# Editing a nanobody against the clock protein KaiB

The starting design is a 126-residue nanobody modelled against the circadian clock protein KaiB, with both framework and CDR residues at the interface.

Target sequence: MTADALSLRLYVAGDGPNSREAIANLEAIRRDYLAVPCEVEIIDVFETPQRALEEGVLLTPMLVVERAGSREMIVGSLSEPGRVLARIGLGRGAGP

Starting design: QVQLVESGGGLVQAGGSLRLSCAASGRTFIILRMGWFRQAQGKEREFVATIRWRGGSTYYTNSVKGRFTISRDDATNTVYLQMNSLKPEDTAIYYCAALVIDLSPGSPPGADYLYWGQGTQVTVSS

Co-folded model of the target and the binder:
Amino acid sequence: MTADALSLRLYVAGDGPNSREAIANLEAIRRDYLAVPCEVEIIDVFETPQRALEEGVLLTPMLVVERAGSREMIVGSLSEPGRVLARIGLGRGAGP
Amino acid sequence: QVQLVESGGGLVQAGGSLRLSCAASGRTFIILRMGWFRQAQGKEREFVATIRWRGGSTYYTNSVKGRFTISRDDATNTVYLQMNSLKPEDTAIYYCAALVIDLSPGSPPGADYLYWGQGTQVTVSS
């Protein structure tokens, strides 16, 4: 449970092109590659700014990846799924 | 690098009006969107109003619709918040925020910068 729990939070800022692209790419990654249970949230800074402030988000889109207490941030529109999956660790650490 | 400077806060009686302004300054940036947020003592920062720089479309939180108007001046990179029919519940620190494209070398591709101002106090007395 704890070692396999994956939390994904995508911070976006309104409906700008980079934000829209990141949402679409994350949805595609979730659909096509994320077979494990994970929590996925999309957070718009212009709707819920407190969350972004607490995590120090200064660039959008920003994907925050959290697993077992470790935390990693991926900046940009998530246009290269293989690179995103490598950063998440699913291409190597995906066990039975 | 962008700096946001708010002004126009103060003390006003309920039913009164204030106009906030926030000027964005710096080198080599394009404003995509600016907005106003507020934080009452002991509460979380919340969205108030935003304006897209291109086209000027606006969006407001429900509690201020019809009372607050966001506007902009392209020539001075300044956003305004006209606050009418103020209520004690509107008391808060008001923050300006800007989403910009940073044209400086080394900026990450596919990402935009979010800048915050230092805030200006608005106090509405009954």

All structures are predicted, and every effect on binding is a computational judgement drawn from a prediction model's scoring of the interface. Numbering is sequential along each chain, not by an antibody scheme.

The binder's framework residues F37 and F47 gather around the target's F46, as do CDR1 residue R33 and CDR3 residue L99. R33 also forms a salt bridge with target D15. Framework R45 and W116 lie against target L53, while framework E44 sits near the like-charged target E54. In CDR3, D112, Y113 and L114 run alongside the target's L58–T60 loop, joined to it by two backbone hydrogen bonds.

## R52K/L99T

This variant is far inferior to the starting design by the score. In CDR2, R52 only grazes target D15, and lysine keeps its charge. L99 rests against target A13 and F46, where threonine offers a shorter, more polar side chain. Lost hydrophobic contact is a plausible cause, but the model cannot place the variant reliably and neither edit is isolated.

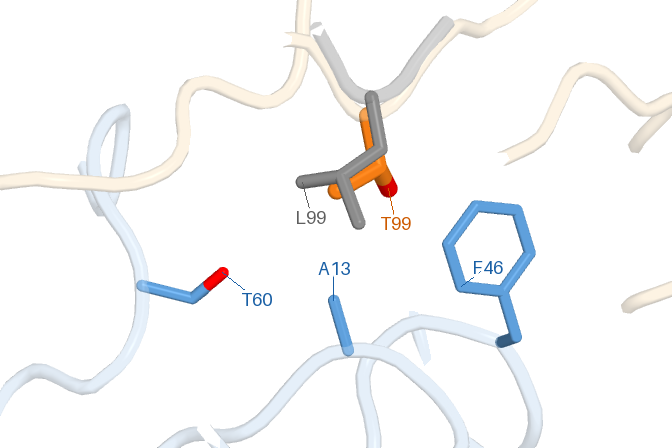
L99T near target A13, F46 and T60, with the variant laid onto the earlier pose; old side chains are gray, new ones orange and target residues blue. Throughout, dashed lines are the polar contacts of just the one model drawn; the discussion ignores those that don't recur across predictions.

## T50Y/D112N

The score falls steeply, and no dependable pose emerges. Binder D112 hydrogen-bonds to target N18 and pairs its backbone with T60; asparagine keeps the shape but drops the charge. Tyrosine adds a large ring at CDR2 position 50, where threonine just brushes target F46. Either altered hydrogen bonding or crowding could be responsible.

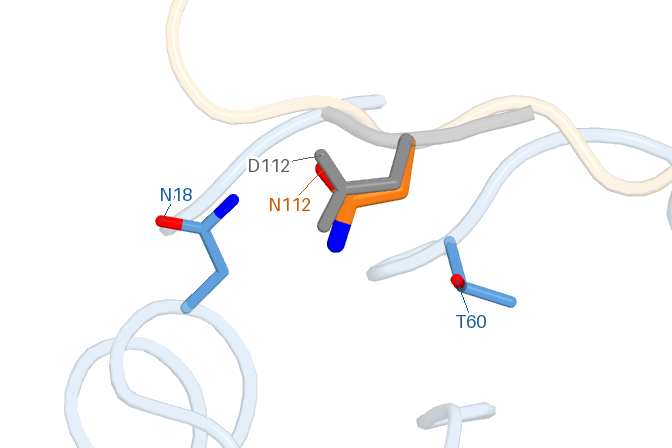
D112N beside target N18 and T60.

## G110L/Y113W

By the score, this pair is inferior to the starting design. In CDR3, G110 skims target N18, T60, P61, G76 and S77, and Y113 lies against L59. The variant adopts a different pose in which neither new residue keeps a consistent hold on the target, so the added hydrophobic bulk buys no packing.

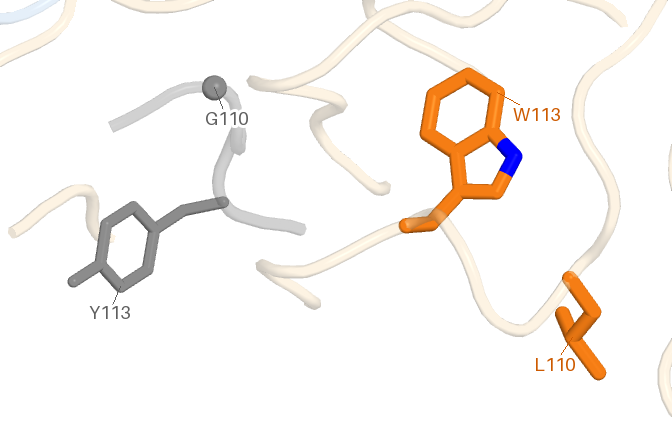
G110L/Y113W with the old binder laid onto the new pose and no target residue close enough to draw.

## G110F/D112L

The result is markedly inferior, with the binder's placement left uncertain. Leucine cannot make a side-chain hydrogen bond to target N18 as D112 can, and phenylalanine puts a ring where glycine lies close to the target. Both could disturb this stretch of CDR3.

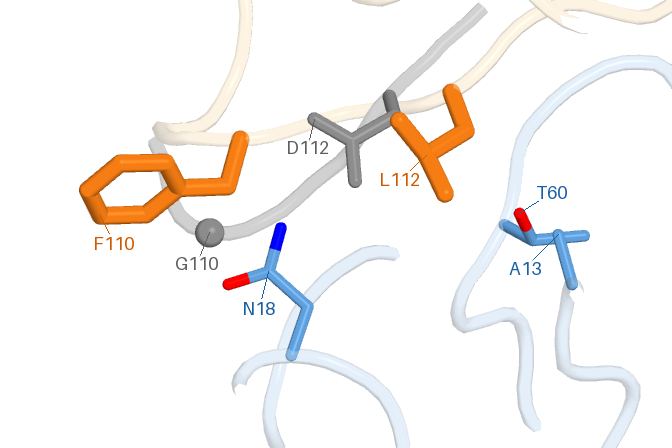
D112L and G110F with target A13, N18 and T60.

## T28G/R52N

This variant is superior by the score and becomes the working design. CDR1 position 28 has no lasting target contact before or after, and N52 gives up the arginine's faint touch on target D15. These contacts do not explain the gain. In the new model, binder T50 rests on target F46, P108 lies against V75, and G110 makes a backbone hydrogen bond with S77.

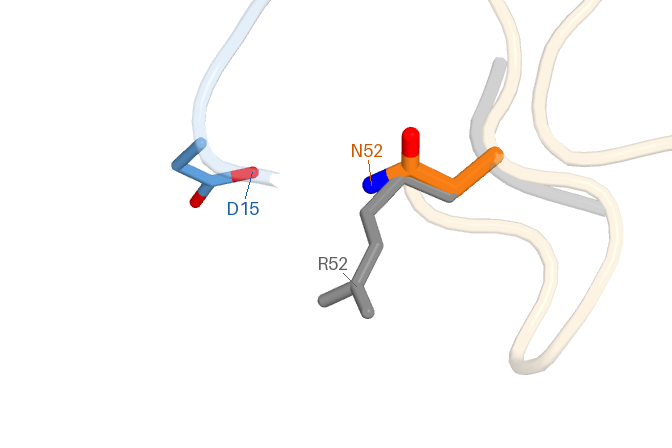
R52N near target D15.

## T50Y/D112Q

Against the new working design, this pair scores as far inferior and yields no trustworthy pose. Tyrosine may be too large for the space T50 fills against target F46. Glutamine makes the side chain at 112 longer and neutral, which could upset the hydrogen bond to target N18.

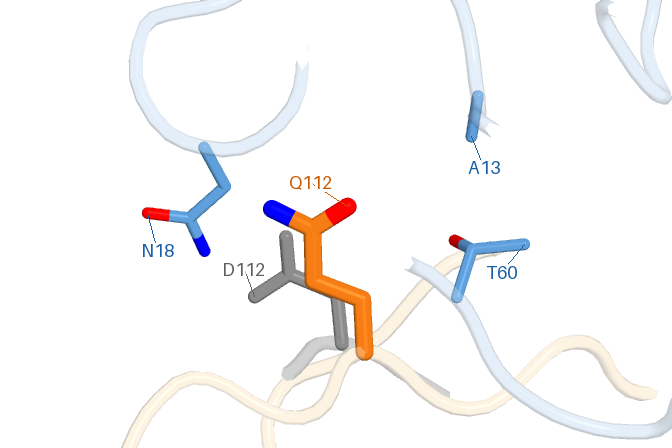
D112Q with target A13, N18 and T60.

## G110E/L114F

A large drop in the score follows, and the model settles on no convincing arrangement. Binder L114 nestles against target V45 and L58 and bonds to the L58 backbone; a rigid aromatic ring may fit there poorly. Glutamate also brings charge beside the backbone bond between binder position 110 and target S77.

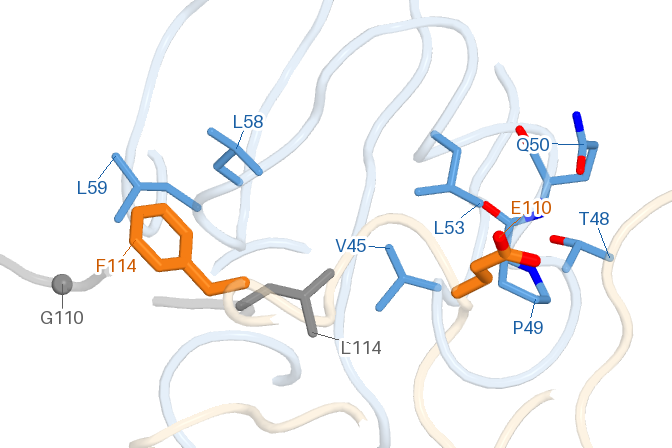
L114F and G110E laid onto the earlier pose, with target residues including V45, L53, L58 and L59.

## P108N/L114I

The variant is much inferior to the working design. I114 retains leucine's contacts with target V45 and L58, including the backbone bond, but N108 only brushes target V75, where proline sits snugly. The pose shifts, and binder F47 loses its contact with target F46. Either the loss of proline's rigidity or isoleucine's branching near the backbone might drive that shift.

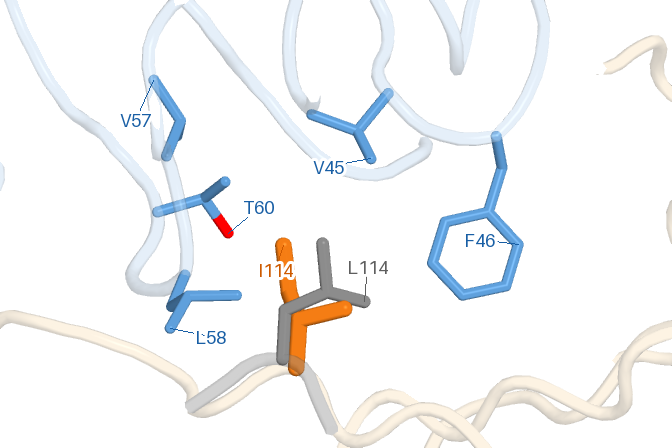
L114I among target V45, F46, V57, L58 and T60.

## Y113S

This single edit is superior by the score and is carried into the working design. Tyrosine lies against target L59, whereas serine only grazes L58 and L59, so that ring contact is dispensable. A small, neutral side chain may let the flanking D112 and L114 settle more easily along the target loop.

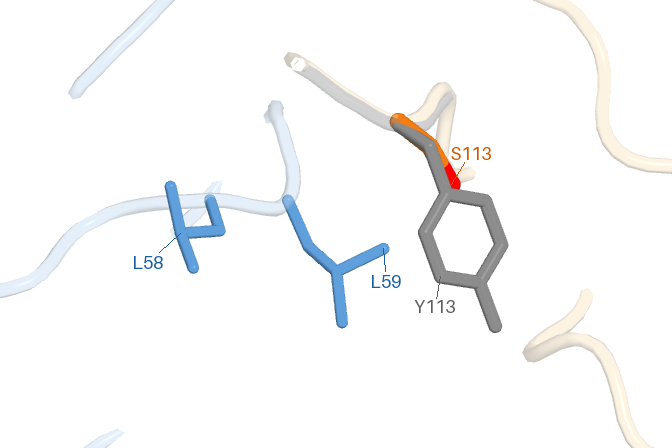
Y113S beside target L58 and L59.

## A111M/L114F

The score puts this pair far below the working design, and its pose is unreliable. Binder A111 lightly touches target N18, T60, P61, V75 and G76, which suggests little room for methionine. Phenylalanine again replaces the leucine against target V45 and L58. Either enlargement could push CDR3 out of place.

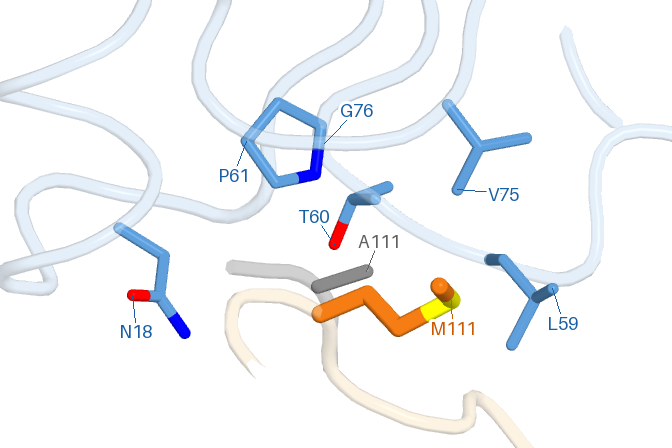
A111M with target N18, L59, T60, P61, V75 and G76.

## S113P

Proline is inferior to serine here by the score. It makes fuller contact with target L59, but binder P108 comes away from V75. Restricting the backbone between two residues that hydrogen-bond to the target may cost more than the new contact returns.

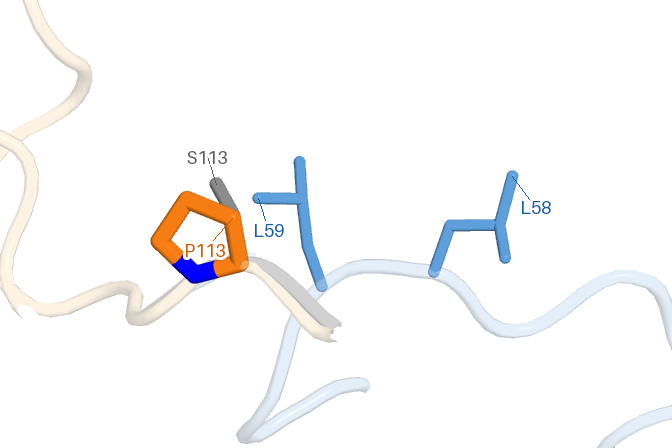
S113P beside target L58 and L59.

## L99F/D112S

This combination is far inferior, and the model cannot dock it with confidence. Phenylalanine enlarges the side chain lying against target A13 and F46, while serine shortens and neutralizes the one that reaches target N18. The two effects cannot be separated.

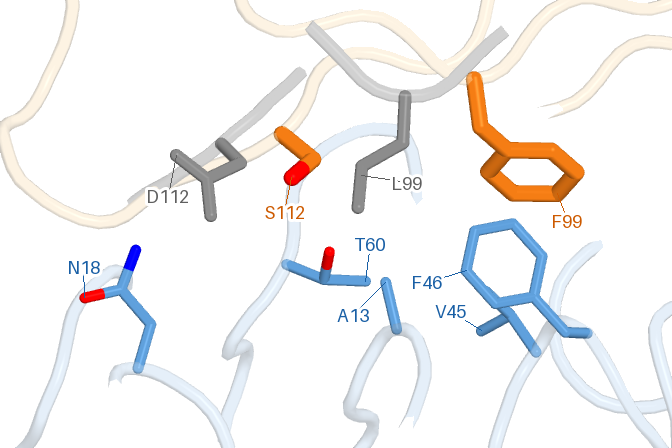
D112S and L99F with target A13, N18, V45, F46 and T60.

## T50S/L99K

The score drops sharply and the pose becomes uncertain. Both edits change binder residues touching target F46: serine removes threonine's methyl group, and lysine brings a positive charge to leucine's nonpolar site. The aromatic ring probably prefers a more hydrophobic surround.

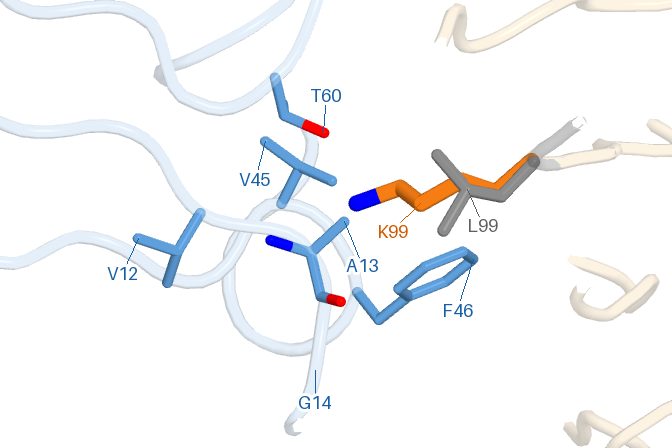
L99K laid onto the earlier pose, with target residues including A13, G14, V45 and F46.

## G28S/S104A

This variant is about level with the working design by the score and is not kept. Neither CDR1 position 28 nor CDR3 position 104 holds the target before or after, consistent with small substitutions away from the interface mattering little.

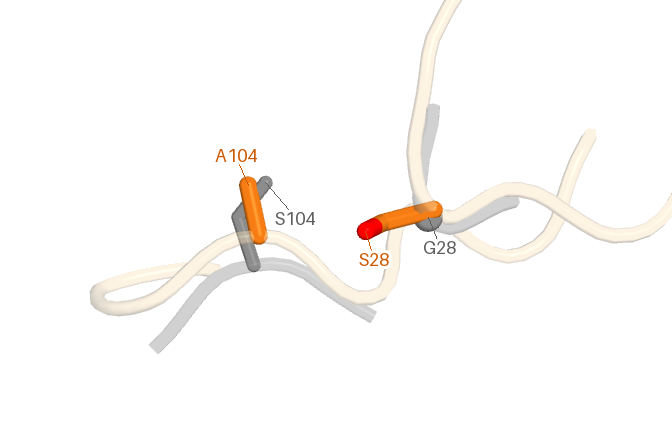
G28S/S104A, with no target residue close enough to draw.

## L114T

On its own, this edit makes the design far inferior by the score, leaving no credible pose. Threonine is shorter and more polar than leucine and presumably covers target V45 and L58 poorly. Its backbone could in principle still bond to L58, so the result points to the leucine side chain as an anchor.

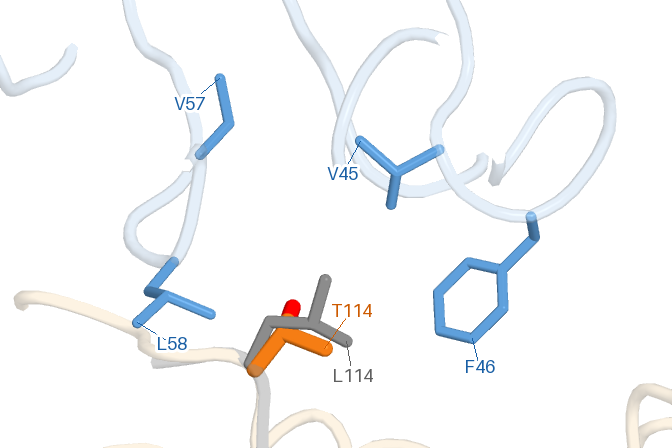
L114T laid onto the earlier pose, with target V45, F46, V57 and L58.

## S113D

Aspartate proves far inferior to serine. It presses against target L59, which serine merely grazes, and binder T50 loses its contact with target F46. A negative charge against a hydrophobic residue, directly beside the binder's own D112, is a likely liability.

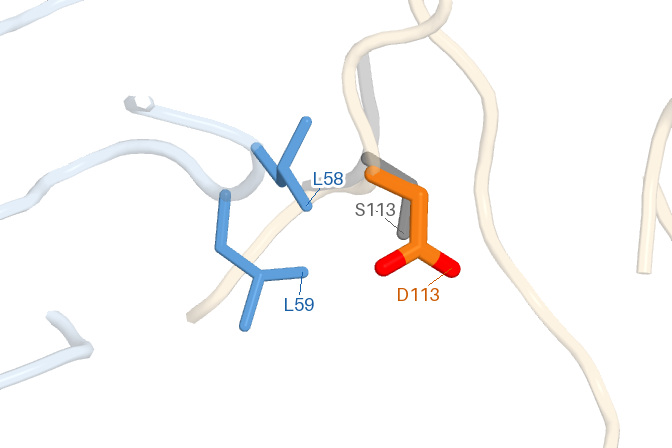
S113D beside target L58 and L59.

## G110N

The score is essentially unchanged, and the working design keeps glycine. N110 preserves the backbone hydrogen bond with target S77, and binder P108 gains a contact with target L59. Position 110 can therefore carry a side chain, although the larger ones tried were never tested alone.

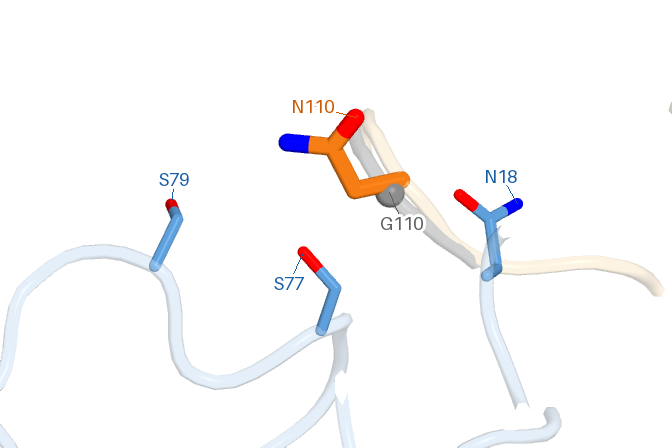
G110N with target N18, S77 and S79.

## L99P/I101A

This pair is superior by the score and becomes the working design. P99 keeps leucine's contacts with target A13 and F46, while CDR3 position 101 stays out of regular contact. Elsewhere, binder R33 gains target G14, and F37 and W116 both gain V45, although P108 loses V75. A compact, nonpolar proline may let the framework sit closer, but I101A could also contribute by reshaping the loop.

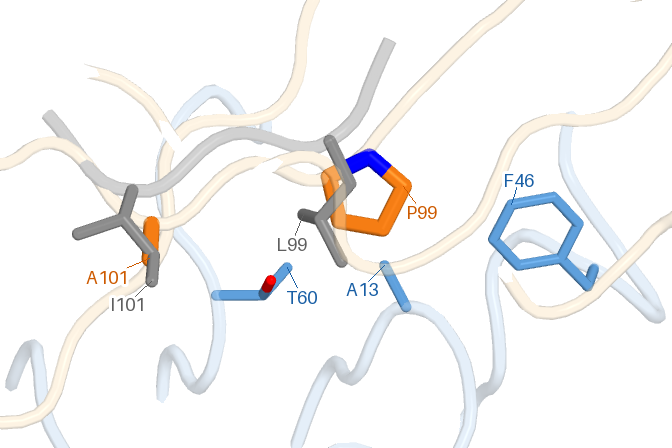
L99P/I101A with target A13, F46 and T60.

## The final design

The best design carries T28G/R52N/L99P/I101A/Y113S. It is far superior to the start by the score, and its predicted interface is confident.

Final design: QVQLVESGGGLVQAGGSLRLSCAASGRGFIILRMGWFRQAQGKEREFVATINWRGGSTYYTNSVKGRFTISRDDATNTVYLQMNSLKPEDTAIYYCAAPVADLSPGSPPGADSLYWGQGTQVTVSS

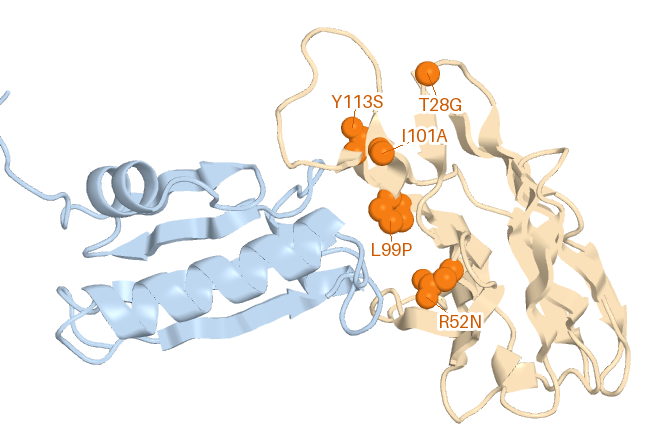
The final complex, with the target pale blue, the binder pale orange and side chains that differ from the start shown as orange spheres.

## What KaiB wants from a binder

The predictions favor a nonpolar cradle around target V45 and F46. Binder F37, F47, T50 and P99 surround F46, and F37, L114 and W116 cover V45. At the edges, R33 pairs with target D15, and R45 contacts Q50 and L53. R33, F37, R45, F47 and W116 were never edited, so their importance is inferred from the models alone.

Along CDR3, the predictions favor keeping three backbone hydrogen bonds: binder 110 to target S77, 112 to T60 and 114 to L58. Leucine is the best-supported choice at 114, where threonine alone causes a large loss. Aspartate is the safest choice at 112, facing target N18, though every replacement came with a second edit. Position 113 does best with small, neutral serine, position 110 accepts glycine or asparagine, and position 99 suits proline or leucine.

The clearest things to avoid are threonine at 114 and aspartate or proline at 113. Paired edits also caution against bulk at 50, 110, 111 and 114, and against polar or aromatic residues at 99. More contact with target L59 is no sign of stronger predicted binding: the favored changes shrink side chains while preserving the backbone bonds and the cover over V45 and F46.